# Reading a minibinder's interface with a DUF3993 protein

The target is a DUF3993 domain-containing protein from Bacillaceae, possibly a single domain of it. Its site consists mostly of loops bearing aromatic, proline, glycine and acidic residues, with contributions from nearby strands and helices.

Target sequence: MKALSTIVAASVLFFSMGSPATGETVSVKTDRPHQSVQDQTTVKQRSFNMLQAAYQTQISLSSKERTKSEMKRILAPYFTDDMADIYLKHNAVKGQKQFIVYGTDFPILSIPFFSYGPETKLKDKGDKRIIYQFFEKTDEGPVSYDNHYEAVTLTKTGGKWKVSSITESKEEPK

The 64-residue minibinder starts as: MPEGYKVNPEKLAEAEARFAELVRSGKDFAEAVQIVLAEFEPKNKYEVGPYQAILWALYQRLRR

Folding the sequences together gives this model.
Amino acid sequence: MKALSTIVAASVLFFSMGSPATGETVSVKTDRPHQSVQDQTTVKQRSFNMLQAAYQTQISLSSKERTKSEMKRILAPYFTDDMADIYLKHNAVKGQKQFIVYGTDFPILSIPFFSYGPETKLKDKGDKRIIYQFFEKTDEGPVSYDNHYEAVTLTKTGGKWKVSSITESKEEPK
Amino acid sequence: MPEGYKVNPEKLAEAEARFAELVRSGKDFAEAVQIVLAEFEPKNKYEVGPYQAILWALYQRLRR
Repeated sequence: MKALSTIVAASVLFFSMGSPATGETVSVKTDRPHQSVQDQTTVKQRSFNMLQAAYQTQISLSSKERTKSEMKRILAPYFTDDMADIYLKHNAVKGQKQFIVYGTDFPILSIPFFSYGPETKLKDKGDKRIIYQFFEKTDEGPVSYDNHYEAVTLTKTGGKWKVSSITESKEEPK
Repeated sequence: MPEGYKVNPEKLAEAEARFAELVRSGKDFAEAVQIVLAEFEPKNKYEVGPYQAILWALYQRLRR
């Protein structure tokens, strides 16, 4: 059959999302004191939830062939325009009639497989948020790599937090 | 790509065999890929691409 009419790839990675069991104590503050540990926990939780949703949109692009305009519209809630354009340039391939995001040798600009637990860190820099994690060297599975960090930068533009950068490095993000 | 990155295609053979079994049993590509990825659980984002690419190529051969 020429169409992938079922949403496939999204479901495998759904249960790799850790339970959002953190944040059980909801202390909703009505003022804006920027010193609360509760505020940083809430920012972290919201950032994690946003990244998990962003990941789901990337995975959804494997479900069927679409135009690139349609794919960009699907990415737009979670990715800056530049990120969506670069992502599709590298990952969308021509199918039978239109395009599909389908298995490349390097998943350029894919959301990292964060654990969203204690190992996933956040640095809040005001108009940017950097979410990152250390990944240990592996040579046991279908791919090998050395120790490294993977990081996602969120930028607030027009009142919305969107993924504006995905990078990897040997050293901890600054 | 991180340093030391390489694909180990021999580690994908079991996934290919499982996928072929699922397609022969009547699963379409979407269902079969979902099952294989769930059973073989990619450990990092770099593994997803190799799984999908090999399974797509196999699917096209099996549907001829």

All structures and binding effects here are computed predictions, with no experimental measurement behind them. Each mutant is compared with the parent sequence, meaning the best design so far.

## Helix 3 and the loop before it

Does E41Q improve predicted binding, or is it a liability? Neither: it is about neutral, and the parent sequence stays. The binder's Glu41 sits in a loop with no steady target contact, and glutamine only grazes the target's Phe15. The lost charge seems to matter little here.

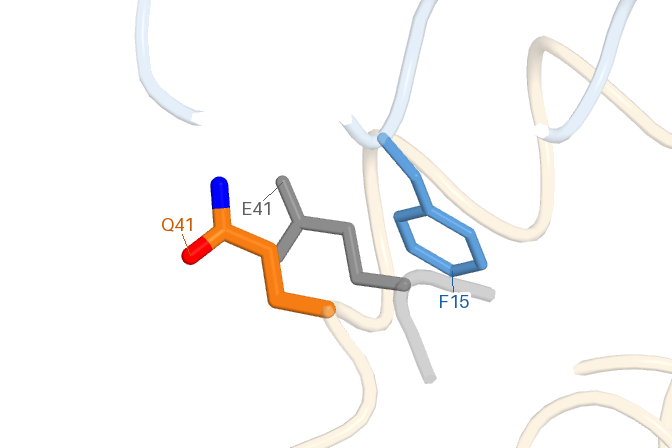
E41Q near the target's Phe15, with the old side chain gray, the new one orange and target residues blue. Dashes in these pictures mark polar contacts in a single prediction; some don't hold up in repeat predictions, and the text doesn't count them.

With Y46R, does the binder become less sticky toward the target? Yes, it is predicted to, so tyrosine stays. In binder helix 3, Tyr46 rests against the target's Pro107, Val143, Tyr145 and Glu150, and hydrogen-bonds to Glu150 and Glu168. Arginine forms salt bridges with those glutamates and meets the target's Phe106, but gives up the original packing. Matching charges apparently cannot replace the ring's fit.

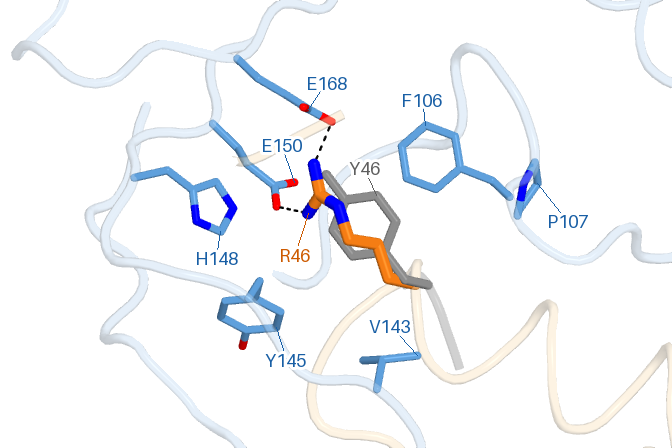
Y46R among the target's Phe106, Pro107, Tyr145, Glu150 and Glu168.

## The start of helix 2

Is the D28E mutant likely to gain or lose affinity? Likely neither; predicted affinity holds, and the mutation is set aside. Neither aspartate nor the longer glutamate steadily touches the target from this binder loop.

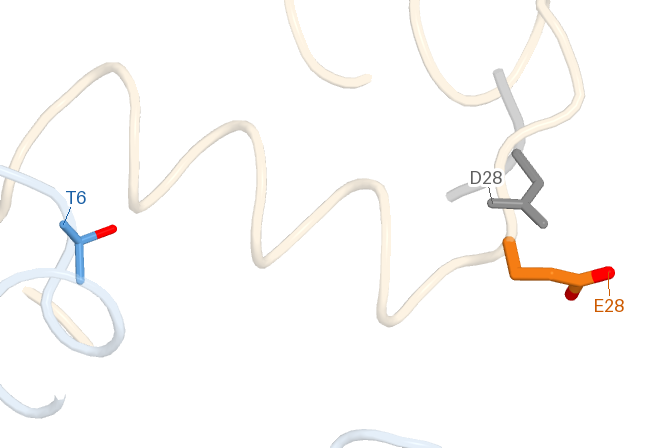
D28E with the target's Thr6.

Does A30V help binding or hinder it? The prediction is neutral, leaving the parent sequence unchanged. Ala30, in binder helix 2, has no steady partner, whereas valine reaches the target's Ser63. An added contact need not bring an advantage.

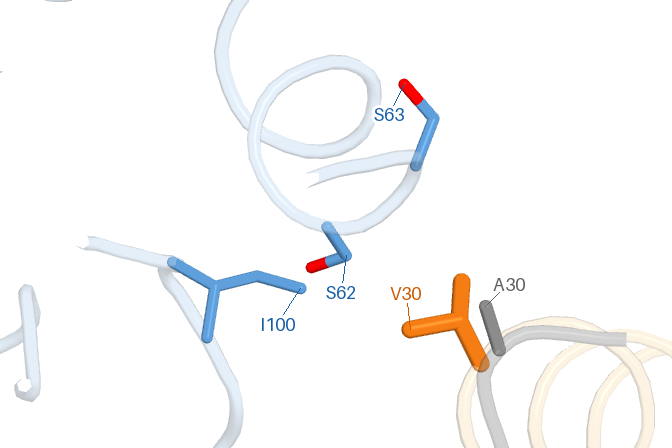
A30V near the target's Ser62, Ser63 and Ile100, with the old binder overlaid on the new pose.

## Helix 3 against the target's loops

Does Q52T make the binder less sticky? No, it is predicted to become stickier, and this mutant becomes the parent sequence. Gln52, in binder helix 3, lies against the target's Tyr102, while threonine has no steady contact. The pose shifts: the binder's Lys45 now touches the target's Pro107 and hydrogen-bonds to its backbone, although the binder's Tyr5 and Asn44 lose hydrogen bonds. The benefit may come indirectly, from the way the binder settles.

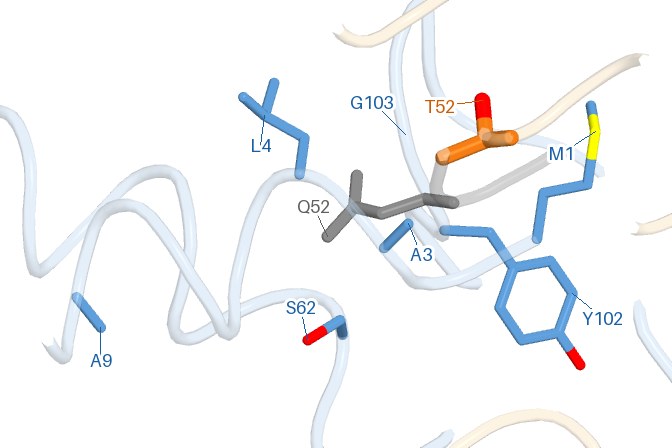
Q52T with target residues including Ser62, Tyr102 and Gly103.

Should we expect W56Y to gain or lose affinity? Expect a loss, so tryptophan stays. In the new parent sequence, Trp56 of helix 3 has no steady target contact, yet tyrosine leans on the target's Tyr102. The contacts do not explain this result.

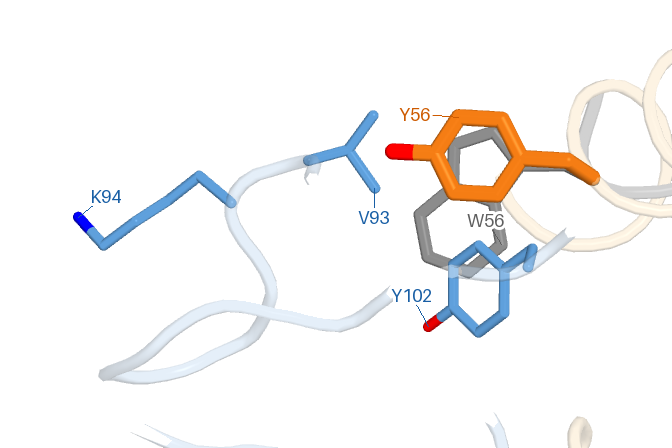
W56Y near the target's Val93, Lys94 and Tyr102, with the old binder overlaid on the new pose.

Is Y51Q an improvement or a liability? It is a predicted liability and is dropped. Tyr51, in binder helix 3, lies against the target's Pro142; glutamine loses that contact, and the pose shifts. Aromatic rings pair well with proline, and a flexible amide probably offers a poorer surface.

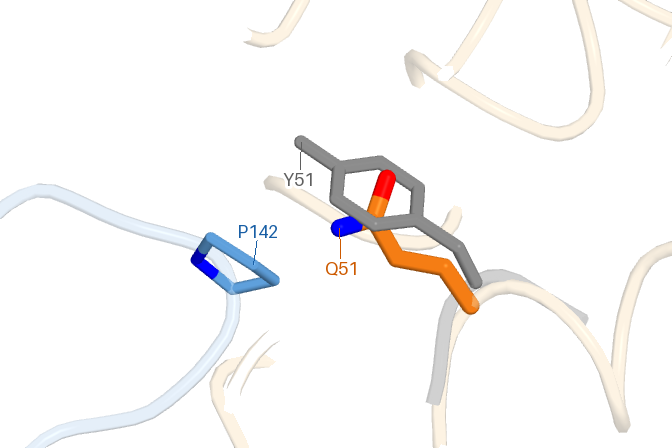
Y51Q beside the target's Pro142.

With Y46N, does the binder lose its stickiness? Yes, it is modelled as far less sticky, and the parent sequence stands. The binder's Tyr46 currently touches the target's Pro107 and Glu150 and hydrogen-bonds to Glu168. Asparagine instead meets the target's Gln133 and Phe135, in a different pose. Together with the arginine mutant, this suggests that polar groups alone cannot substitute for the ring.

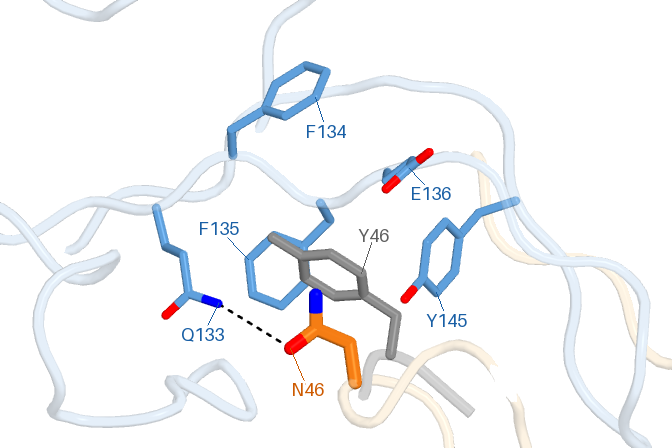
Y46N near the target's Gln133 and Phe135, with the old binder overlaid on the new pose.

## Around the target's Pro142 and Tyr145

Is N44L likely to raise or lower affinity? Predicted affinity falls sharply, so asparagine stays. From the loop before binder helix 3, Asn44 touches the target's Tyr145 and hydrogen-bonds to Glu150. With leucine, the binder cannot be placed with confidence. Leucine is similar in size but lacks the amide, so lost hydrogen bonding is a plausible cause.

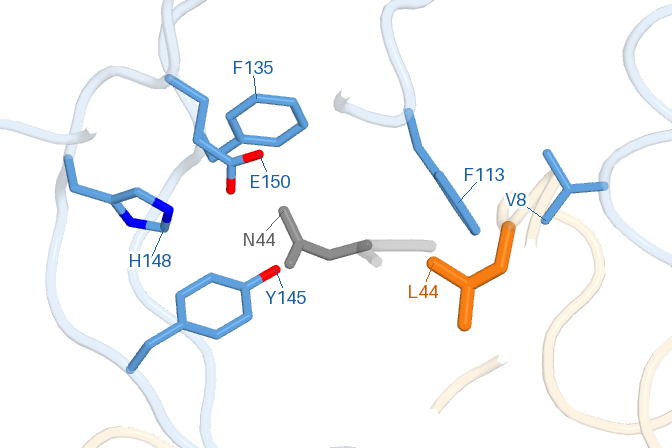
N44L overlaid on the earlier pose, near the target's Phe113, Tyr145 and Glu150.

Does N8S strengthen binding or weaken it? It weakens computed binding and is not kept. Asn8, in the binder's N-terminal loop, hydrogen-bonds to the target's Ser144 and the backbone of Gly141. Serine preserves the packing and backbone pairing with the target's Pro142 but loses those other bonds as the pose shifts. It is probably too short to span the same partners.

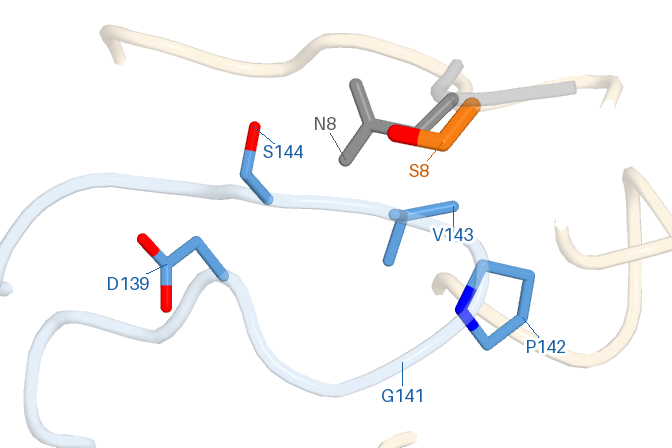
N8S beside the target's Gly141, Pro142 and Ser144.

Is the Y51A mutant less sticky than the parent sequence? Yes, far less by prediction, and it is discarded. Alanine removes the binder ring that covers the target's Pro142, and no reliable pose emerges. As with glutamine, the result points to a need for a broad surface against that proline.

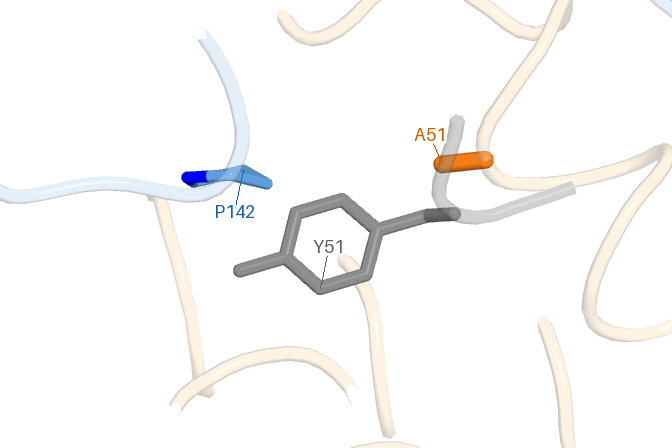
Y51A overlaid on the earlier pose, beside the target's Pro142.

Would P2R gain affinity or lose it? A large loss is predicted, so proline remains. Near the binder's N-terminus, Pro2 nestles against the target's Tyr145 and His148. Arginine leaves the binder's placement uncertain, perhaps because a long, charged chain supplies neither proline's compact surface nor its rigidity.

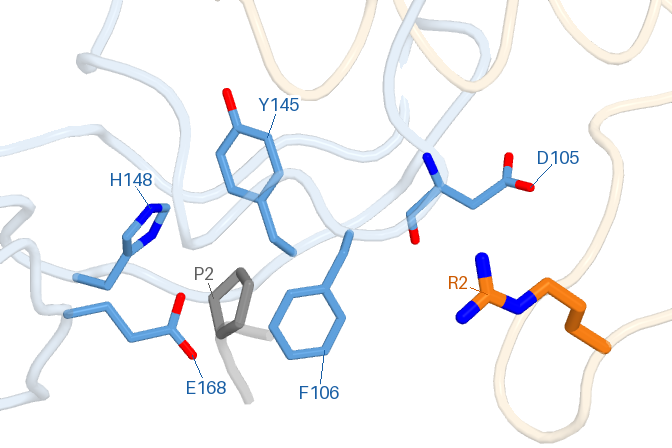
P2R overlaid on the earlier pose, near the target's Tyr145, His148 and Glu168.

Does P42V improve binding, or is it a liability? It is a severe predicted liability and is left behind. The binder's Pro42 merely brushes the target's Phe113; valine has no steady contact, and the binder adopts a different pose. So light a contact hardly explains the loss. Proline may instead shape the loop that presents the binder's Asn44 and helix 3.

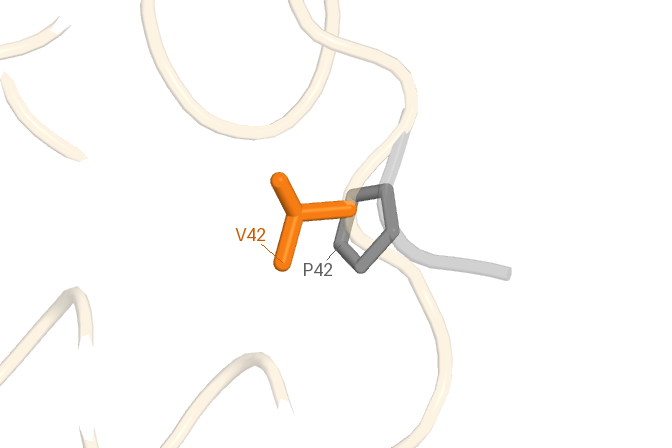
P42V with the old binder overlaid on the new pose and no target residue close enough to draw.

With N44F, does the binder's grip loosen? Yes, greatly in the prediction, and the parent sequence is retained. Phenylalanine touches the target's Phe135 and Tyr145 in a different pose, without asparagine's hydrogen bond to Glu150. Both hydrophobic replacements fare badly, suggesting that this binder position needs a small polar group.

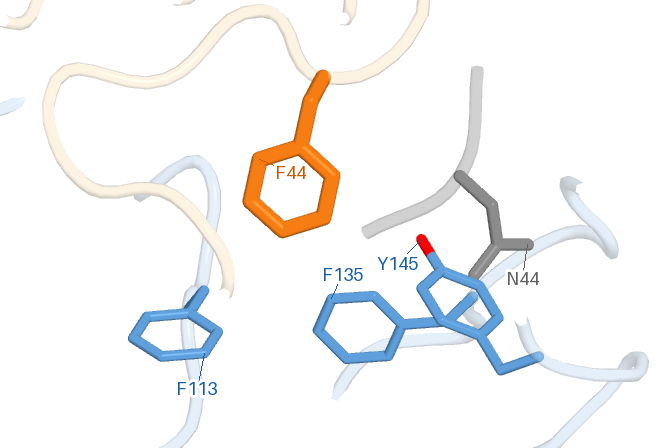
N44F near the target's Phe113, Phe135 and Tyr145, with the old binder overlaid on the new pose.

Is P50A likely to gain or lose affinity? It is predicted to gain, and joins Q52T in the parent sequence. Pro50, in binder helix 3, presses on the target's Val143, which alanine only skims. The binder's Asn44 recovers its hydrogen bond to the target's Tyr145, while the binder's Met1 loses its backbone bond to the target's Glu168. Since proline interrupts helical hydrogen bonding, alanine may let the helix sit more comfortably.

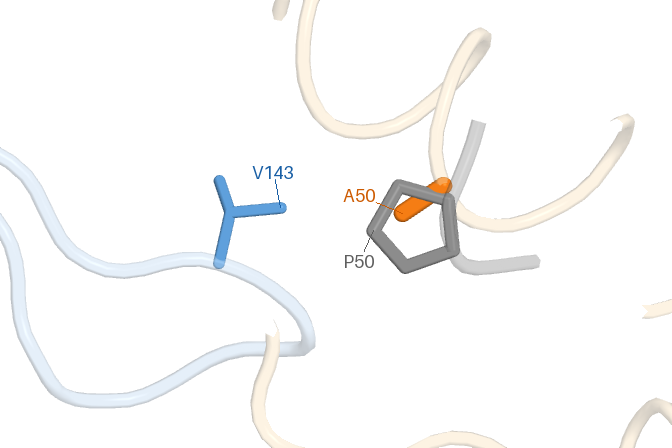
P50A beside the target's Val143.

Is K11I a help to binding or a liability? It is a large liability in the prediction, so lysine stays. Lys11, in binder helix 1, lies along the target's Gly141 and Pro142 and hydrogen-bonds to the backbone of Glu140. Isoleucine keeps the packing but cannot make that bond, and the binder's Asn8 also loses its bond to the target's Ser144. Packing alone seems insufficient on this loop.

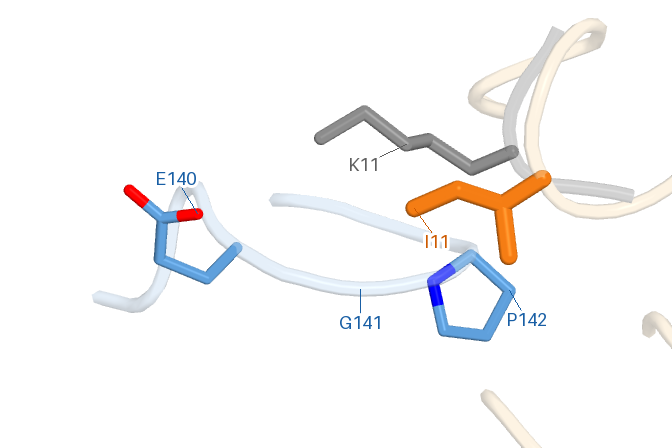
K11I beside the target's Glu140, Gly141 and Pro142.

## The interface as a whole

The best design carries Q52T and P50A and is predicted to bind far better than the starting design.

Its sequence is: MPEGYKVNPEKLAEAEARFAELVRSGKDFAEAVQIVLAEFEPKNKYEVGAYTAILWALYQRLRR

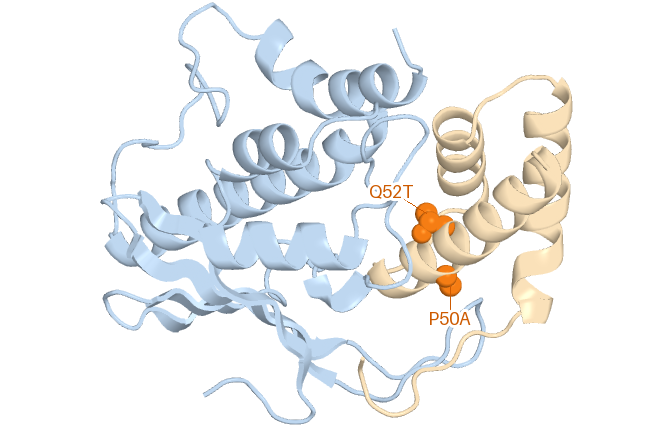
The final complex, with the target pale blue, the binder pale orange and side chains that differ from the start as orange spheres.

What, then, does this target want from a binder? Around the target's Pro142, the predictions favor an aromatic ring at binder position 51, with Asn8 and Lys11 reaching the target loop's backbone. Around the target's Tyr145 and Glu150, they favor the binder's compact Pro2, small polar Asn44 and aromatic Tyr46. The binder's Lys45 also forms a salt bridge there, though no mutant tests it.

Shape appears to matter too: the predictions favor proline at binder loop position 42, but alanine at 50, threonine at 52 and tryptophan at 56 in helix 3. Positions 28, 30 and 41 tolerate the conservative mutations tried. The predictions argue against removing interface rings, shortening Asn8, or trading the hydrogen bonds of Lys11 and Asn44 for hydrophobic bulk.